# Minibinder swaps against a Roseobacteraceae CheW-like protein

A strand isoleucine stood out in this site on the CheW-like domain-containing protein from Roseobacteraceae: a leucine, a phenylalanine and a tyrosine of the 65-residue starting minibinder all converged on it. All structures and outcomes here were computed predictions, not measurements, and only experiments could confirm them.

Target sequence: MHDTQTESRTANRVEIVCFTVEDQDFSIEISHVLEIRGWTSTTTLPHAPDFVVGMMNLRGTVLPVVDLSLRLGFGKTEPGKRHVIIIAQIDHKIIGFLVDAVSDIITVDEAEMQATPDVSSSRTQAFIRGVHSLDDKLVRAIDVREVLPREAPLSA

Starting binder: GRLTEAEEEEAIRLLKEQDNFEDGETYPDLARLKSGYLAFLTFFVRYVGDDMEIEILRARKYPKQ

Co-folded model of the target and the binder:
């Protein structure tokens, strides 16, 4: 009668990219991440949702950049040289996530991920898959599919 | 896994294509190597004249998922 603890051990070990938004810790699974680069200016899209900063050109690929702070309900980012764009691929879409800083890549056991009881609003909680409890902090795992724009195509 | 010296040189070339690093600052970056591996680097930037010098503080590579 060996149950879920044994079967989940190796198959649920994943690497996550840890980053910050408004002094809070979040993560995205590394399998979705293509690269990271420092903030660069974008071309504004007049009819895009307000959380879409604009379009950027990454070596010939044009992709939308999402202000993750605004998307999550924390408020608009004023981008500067210290800000970071995480370039992610979700299915066949390439999108940039504007964040405050990237901190590390760590290995976690997804079977030990907890529900999000520390999220204060249902708006933010809609974008969080769960929480990784680490030594001295909690890291909120982003649901990458929920953060995408749901309107007309913005991908390159 | 650990980067080879050739992979570190490749990663440094890719980092130098960016123009938003400041003198005397430390950065993380995640670069895609020609092999398909992702290289995560923490590095210190120093300028000597117009030349960017990069000192790798941490580097690890991850297979493409």
């Amino acid at each position: 009668m060996h149950d879920t603890q044994t079967e989940s051990r190796t198959a649920n070990r994943v690497e996550i990219v840890c980053f910050t938004v408004e002094d809070q810790d979040f993560s995205i699974e590394i399998s979705h991440v293509l690269e990271i680069r420092g903030w660069t200016s974008t071309t504004t899209l007049p009819h895009a949702p307000d959380f879409v900063v604009g379009m950027m050109n990454l070596r010939g690929t044009v992709l939308p950049v999402v202000d993750l702070s605004l998307r999550l309900g924390f408020g608009k980012t004023e981008p500067g040289k210290r800000h970071v764009i995480i370039i992610a691929q979700i299915d066949h879409k390439i999108i940039g996530f504007l964040v405050d800083a990237v901190s590390d890549i760590i290995t976690v056991d997804e079977a030990e991920m907890q529900a999000t009881p520390d999220v204060s609003s249902s708006r933010t909680q809609a974008f969080i898959r769960g929480v990784h409890s680490l030594d001295d902090k909690l890291v909120r795992a982003i649901d990458v599919r929920e953060v995408l724009p749901r309107e007309a195509p913005l991908s390159a | 896994g650990r980067l080879t010296e050739a992979e570190e040189e490749e990663a440094i070339r890719l980092l130098k294509e960016q123009d938003n690093f400041e003198d005397g600052e430390t950065y993380p970056d995640l670069a895609r190597l020609k092999s398909g591996y992702l290289a995560f680097l923490t590095f210190f930037v120093r300028y000597v004249g117009d030349d960017m010098e990069i000192e790798i503080l941490r580097a690890r590579k991850y297979p493409k998922q």

Each mutant was made from, and compared with, the working design, meaning the best binder up to that point. Swaps always refer to the binder.

## E22Q+L30I+F40H+Q65H

Binder Glu22 lay against target Lys81, and binder Gln65 against target Ser31. The binder's Leu30 and Phe40 both met target Ile105, with Leu30 also pairing backbones with target Ile36. The mutant ranked worse and could not be placed reliably. Disturbing the hydrophobic cluster may have contributed, though no swap was isolated.

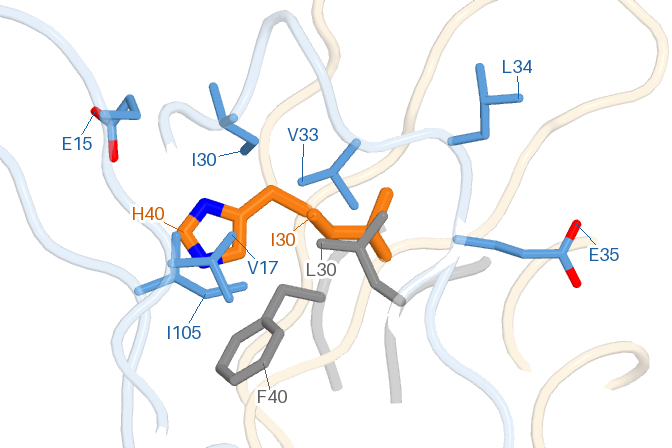
L30I and F40H near target Ile30, Val33 and Ile105, with old side chains gray, new ones orange and target residues blue. Throughout, dashed lines are the polar contacts of just the one model drawn; the text counts only contacts that most of the models share.

## Q18K

In a binder loop, Gln18 rested on target Arg37 and hydrogen-bonded to the backbone of target Gly38. Lysine was predicted to be deleterious. No dependable pose emerged, but repulsion from Arg37 was a plausible cause.

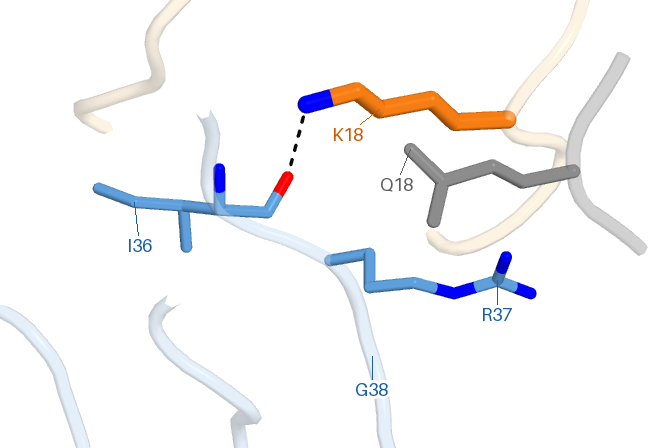
Q18K beside target Ile36, Arg37 and Gly38.

## N20Y+L30E+R58Q+Y62F

On the target, Gly38 touched binder Asn20, Ile36 and Ile105 touched binder Leu30, and Asp104 formed a salt bridge with binder Arg58. Binder Tyr62 covered target Glu15, Ile30 and Ile105. Predicted binding was sharply reduced, and the binder's position became uncertain. Placing a carboxylate between isoleucines was probably costly, although the other swaps may have shared the blame.

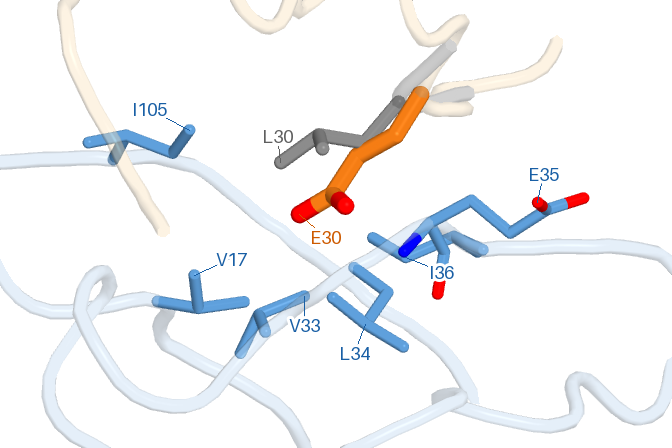
L30E, laid onto the earlier pose, near target Val33, Ile36 and Ile105.

## Q18D

Binder Gln18, the neighbor of target Arg37 and Gly38, became a shorter, acidic residue. The swap was predicted to be neutral and was not kept. Aspartate retained the hydrogen bond to Gly38 but lost the packing against Arg37, a loss that its complementary charge may have offset.

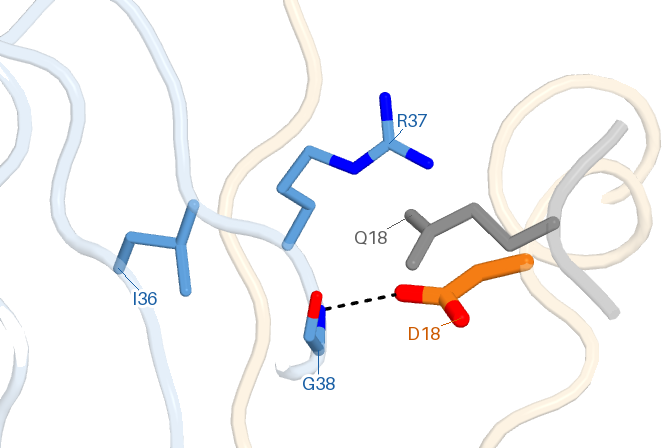
Q18D beside target Ile36, Arg37 and Gly38.

## N20V+L33F+L38K+L41V

Binder Asn20 touched target Gly38, and binder Leu38, on the second strand, grazed target Ile30, Val33 and Leu34. The binder's Leu33 and Leu41 had no lasting target contacts. The calculation disfavored this mutant and gave no trustworthy pose. A lysine facing hydrophobic target residues was one possible cause.

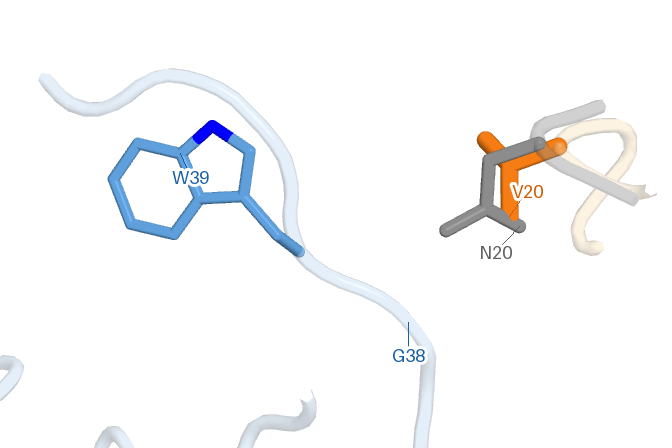
N20V, superposed on the earlier pose, near target Gly38 and Trp39.

## P28I+R32W

Pro28, on the binder's first strand, brushed target Val102, while Arg32 in the following loop brushed target Leu34. The pair ranked far worse. With no reliable pose and such faint original contacts, the size of the loss went unexplained.

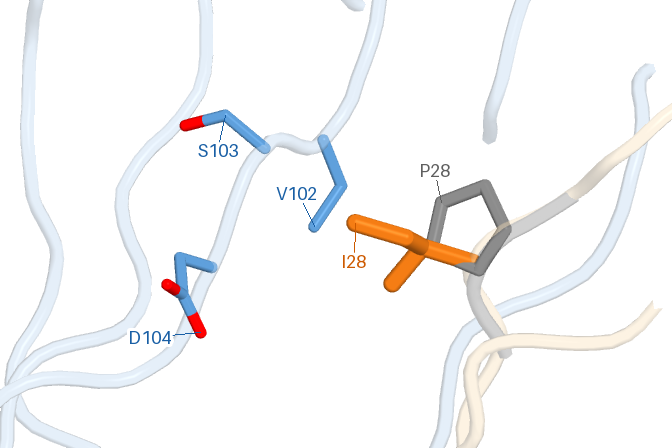
P28I, laid onto the earlier pose, near target Val102, Ser103 and Asp104.

## N20V+L38K

Two earlier swaps returned without their companions, replacing binder Asn20 near target Gly38 and binder Leu38 near target Ile30, Val33 and Leu34. Together they were expected to hurt badly. The complex could not be modelled with confidence, and stripping water from the new lysine's charge was again a possible penalty.

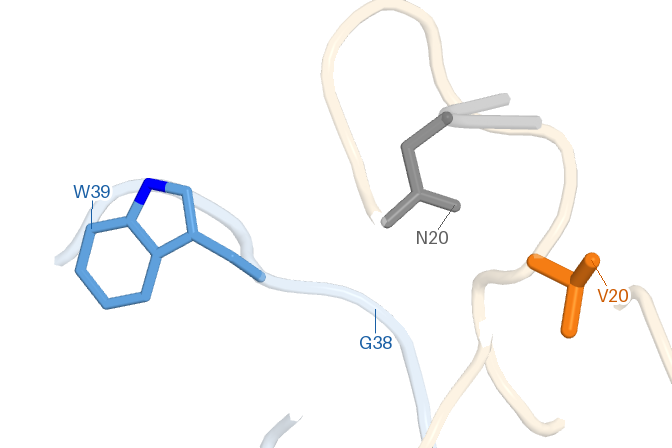
N20V, overlaid on the earlier pose, with target Gly38 and Trp39.

## D29L

Asp29, on the binder's first strand, made only glancing contact with target Ile36 and Arg37. Predicted binding was greatly improved, and this mutant became the working design.

Leu29 itself only grazed target Ile36. Elsewhere, binder Glu17 gained a salt bridge to target Arg59 and binder Asn20 reached target Lys81, while binder Gln65 left target Ser31. A nonpolar side chain probably suited the edge of the strand pairing better than a carboxylate, though its direct contact hardly explained so large a gain.

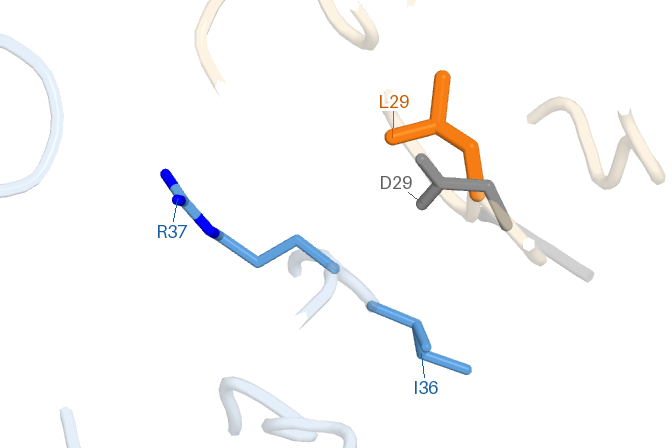
D29L next to target Ile36 and Arg37.

## P28E+Y62W

Binder Pro28 now skimmed target Ile36, Arg37, Val84 and Val102, and Tyr62, on the binder's third strand, lay against target Glu15 and Ile105. The calculation favored the mutant, so both swaps entered the working design.

Trp62 hydrogen-bonded to target Glu15 and covered target Ile30 and Ile105, whereas Glu28 scarcely reached target Val102 and Ser103. Binder Leu29 settled onto target Ile36, binder Tyr27 onto target Arg82, and binder Asn20 bonded to the backbone of target Trp39. Either swap could have driven this adjustment.

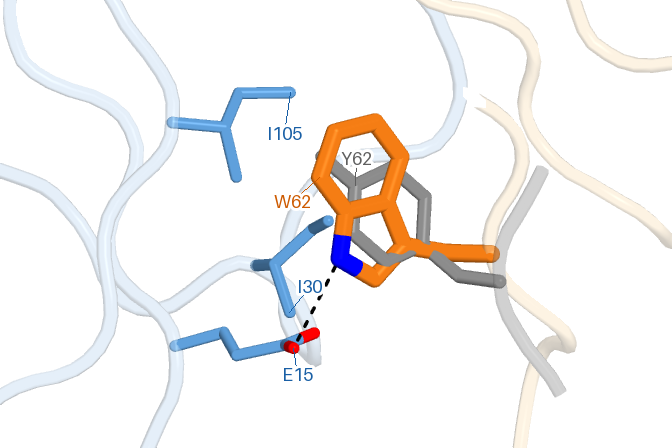
Y62W among target Glu15, Ile30 and Ile105.

## E22L+R32M+F40H+W62E

Binder Glu22 touched target Lys81, and binder Arg32 hydrogen-bonded to the backbone of target Val33 and Leu34. The binder's Phe40 and Trp62 shared target Ile105. This combination was predicted to be strongly deleterious and yielded no credible pose. It likely sacrificed both the arginine's hydrogen bonds and the nonpolar cover over Ile105.

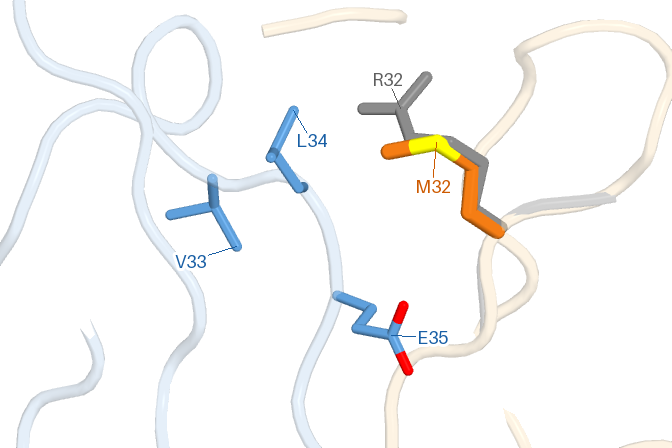
R32M, laid onto the earlier pose, near target Val33, Leu34 and Glu35.

## E25P

Glu25, on the binder's first strand, formed a salt bridge with target Arg82. With proline there, the design ranked worse. The new ring made only marginal contact with Arg82. Losing the charge pair probably mattered, and proline, which lacks a backbone NH, may also have distorted the strand.

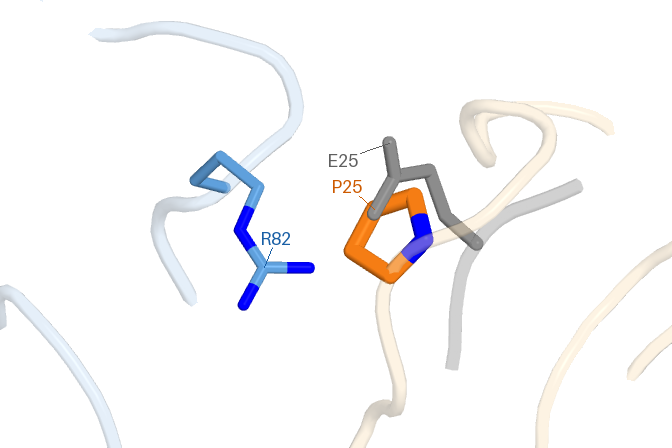
E25P beside target Arg82.

## R32K

Binder Arg32 leaned on target Leu34 and bonded to the target backbone there and at Val33. Even this conservative swap reduced predicted binding. Lysine merely brushed Leu34, and the hydrogen bonds disappeared, suggesting that the guanidinium group's reach and multiple donors mattered beyond its charge.

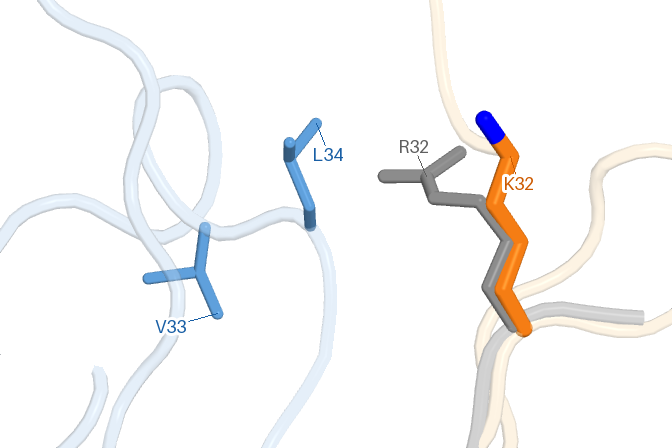
R32K near target Val33 and Leu34.

## E28D+R60Q

Binder Glu28 lightly touched target Val102 and Ser103. Arg60, on the binder's third strand, formed a salt bridge with target Asp104 and bonded to the backbone of target Ile105. The swaps were expected to hurt. Asp28 still grazed Val102, but Gln60 held no stable target contact, making the lost arginine the likelier cause.

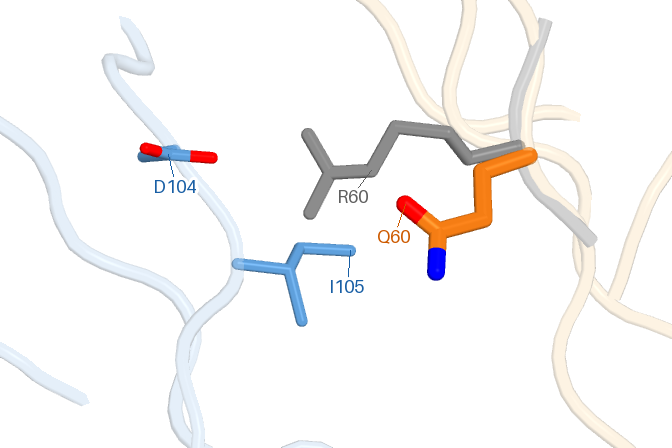
R60Q near target Asp104 and Ile105.

## E5D+A31P+W62Y+K64R

In the binder, helix residue Glu5 and loop residue Ala31 had no persistent target contacts. Binder Trp62 engaged target Glu15, Ile30 and Ile105, and binder Lys64 bonded to the backbone of target Val33. The set was predicted to be beneficial, and all four swaps joined the working design.

Arg64 lay along target Leu34 and hydrogen-bonded to target Gln89. Tyr62 kept tryptophan's packing partners without its hydrogen bond, and Pro31 grazed target Glu35 and Ile36. Binder Arg32 stopped packing against target Leu34, and binder Arg60 lost its bond to target Ile105. The new arginine contacts or a proline-stiffened loop may have helped, but neither was tested alone.

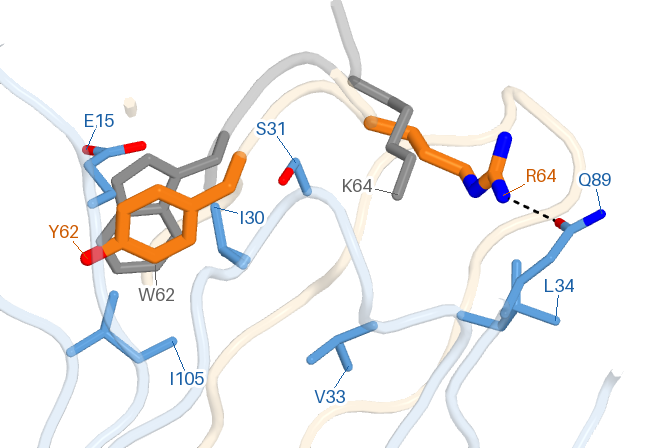
W62Y and K64R with target Glu15, Ile30, Leu34, Gln89 and Ile105.

## N20V+L41A

Binder Asn20 hydrogen-bonded to the backbone of target Trp39, while binder Leu41 had no regular target partner. Predicted binding was essentially unchanged, and the working design stayed as it was. Val20 rested against target Gly38 instead, and Ala41 remained uninvolved. This tolerance pointed to L38K as the earlier liability, although the background had since changed.

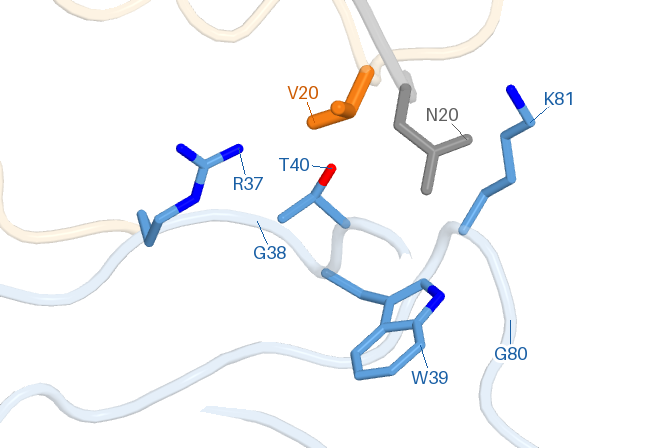
N20V near target Gly38, Trp39 and Lys81.

## E22H+E28L

Binder Glu22 lay against target Lys81 and Arg82, and binder Glu28 sat just within reach of target Val102 and Ser103. The calculation strongly disfavored replacing them. His22 kept the same partners and Leu28 packed more closely, but binder Phe40 lost target Val102 and Asp104. Leucine may have crowded that ring, or removing an acid beside basic target residues may have been costly.

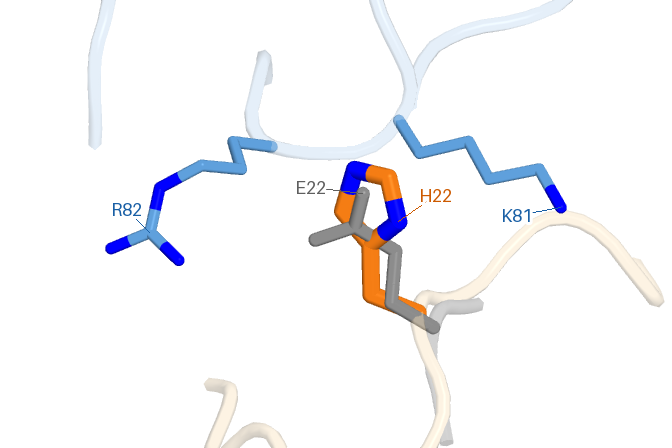
E22H beside target Lys81 and Arg82.

## E5D+P28E+D29L+A31P+K64R

The best design overall came from the E5D+A31P+W62Y+K64R mutant. It carried five net swaps, with position 62 back at tyrosine, ranked far better than the start and had a confidently predicted interface.

Final binder: GRLTDAEEEEAIRLLKEQDNFEDGETYELLPRLKSGYLAFLTFFVRYVGDDMEIEILRARKYPRQ

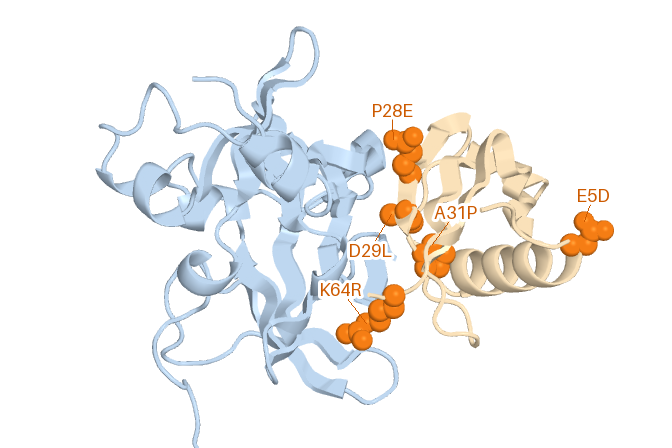
The final complex, with the target pale blue, the binder pale orange and side chains differing from the start as orange spheres.

## What the predictions favored

The predictions favored a binder strand paired with target Ile36 through Leu30, with a nonpolar neighbor at position 29. D29L was the only swap to improve the ranking alone, and that leucine finally contacted target Ile36, Arg37, Gly38 and Val84. Binder Leu30, Phe40 and an aromatic residue at 62, tyrosine or tryptophan, covered target Ile105, while binder Leu38 met target Ile30.

Around this core, the calculation preferred binder Glu25 opposite target Arg82, and arginine over lysine at binder position 32. Support for the binder's Glu22, Glu28, Arg60 and Arg64 came only from combined swaps. Binder position 18 tolerated aspartate, and position 20 appeared to accept valine.

The predictions argued against lysine at binder position 18 and proline at 25. Less directly, they also argued against charged or polar replacements at binder positions 30, 38, 40 and 62, and against large aliphatic side chains at 28, even where these added contact.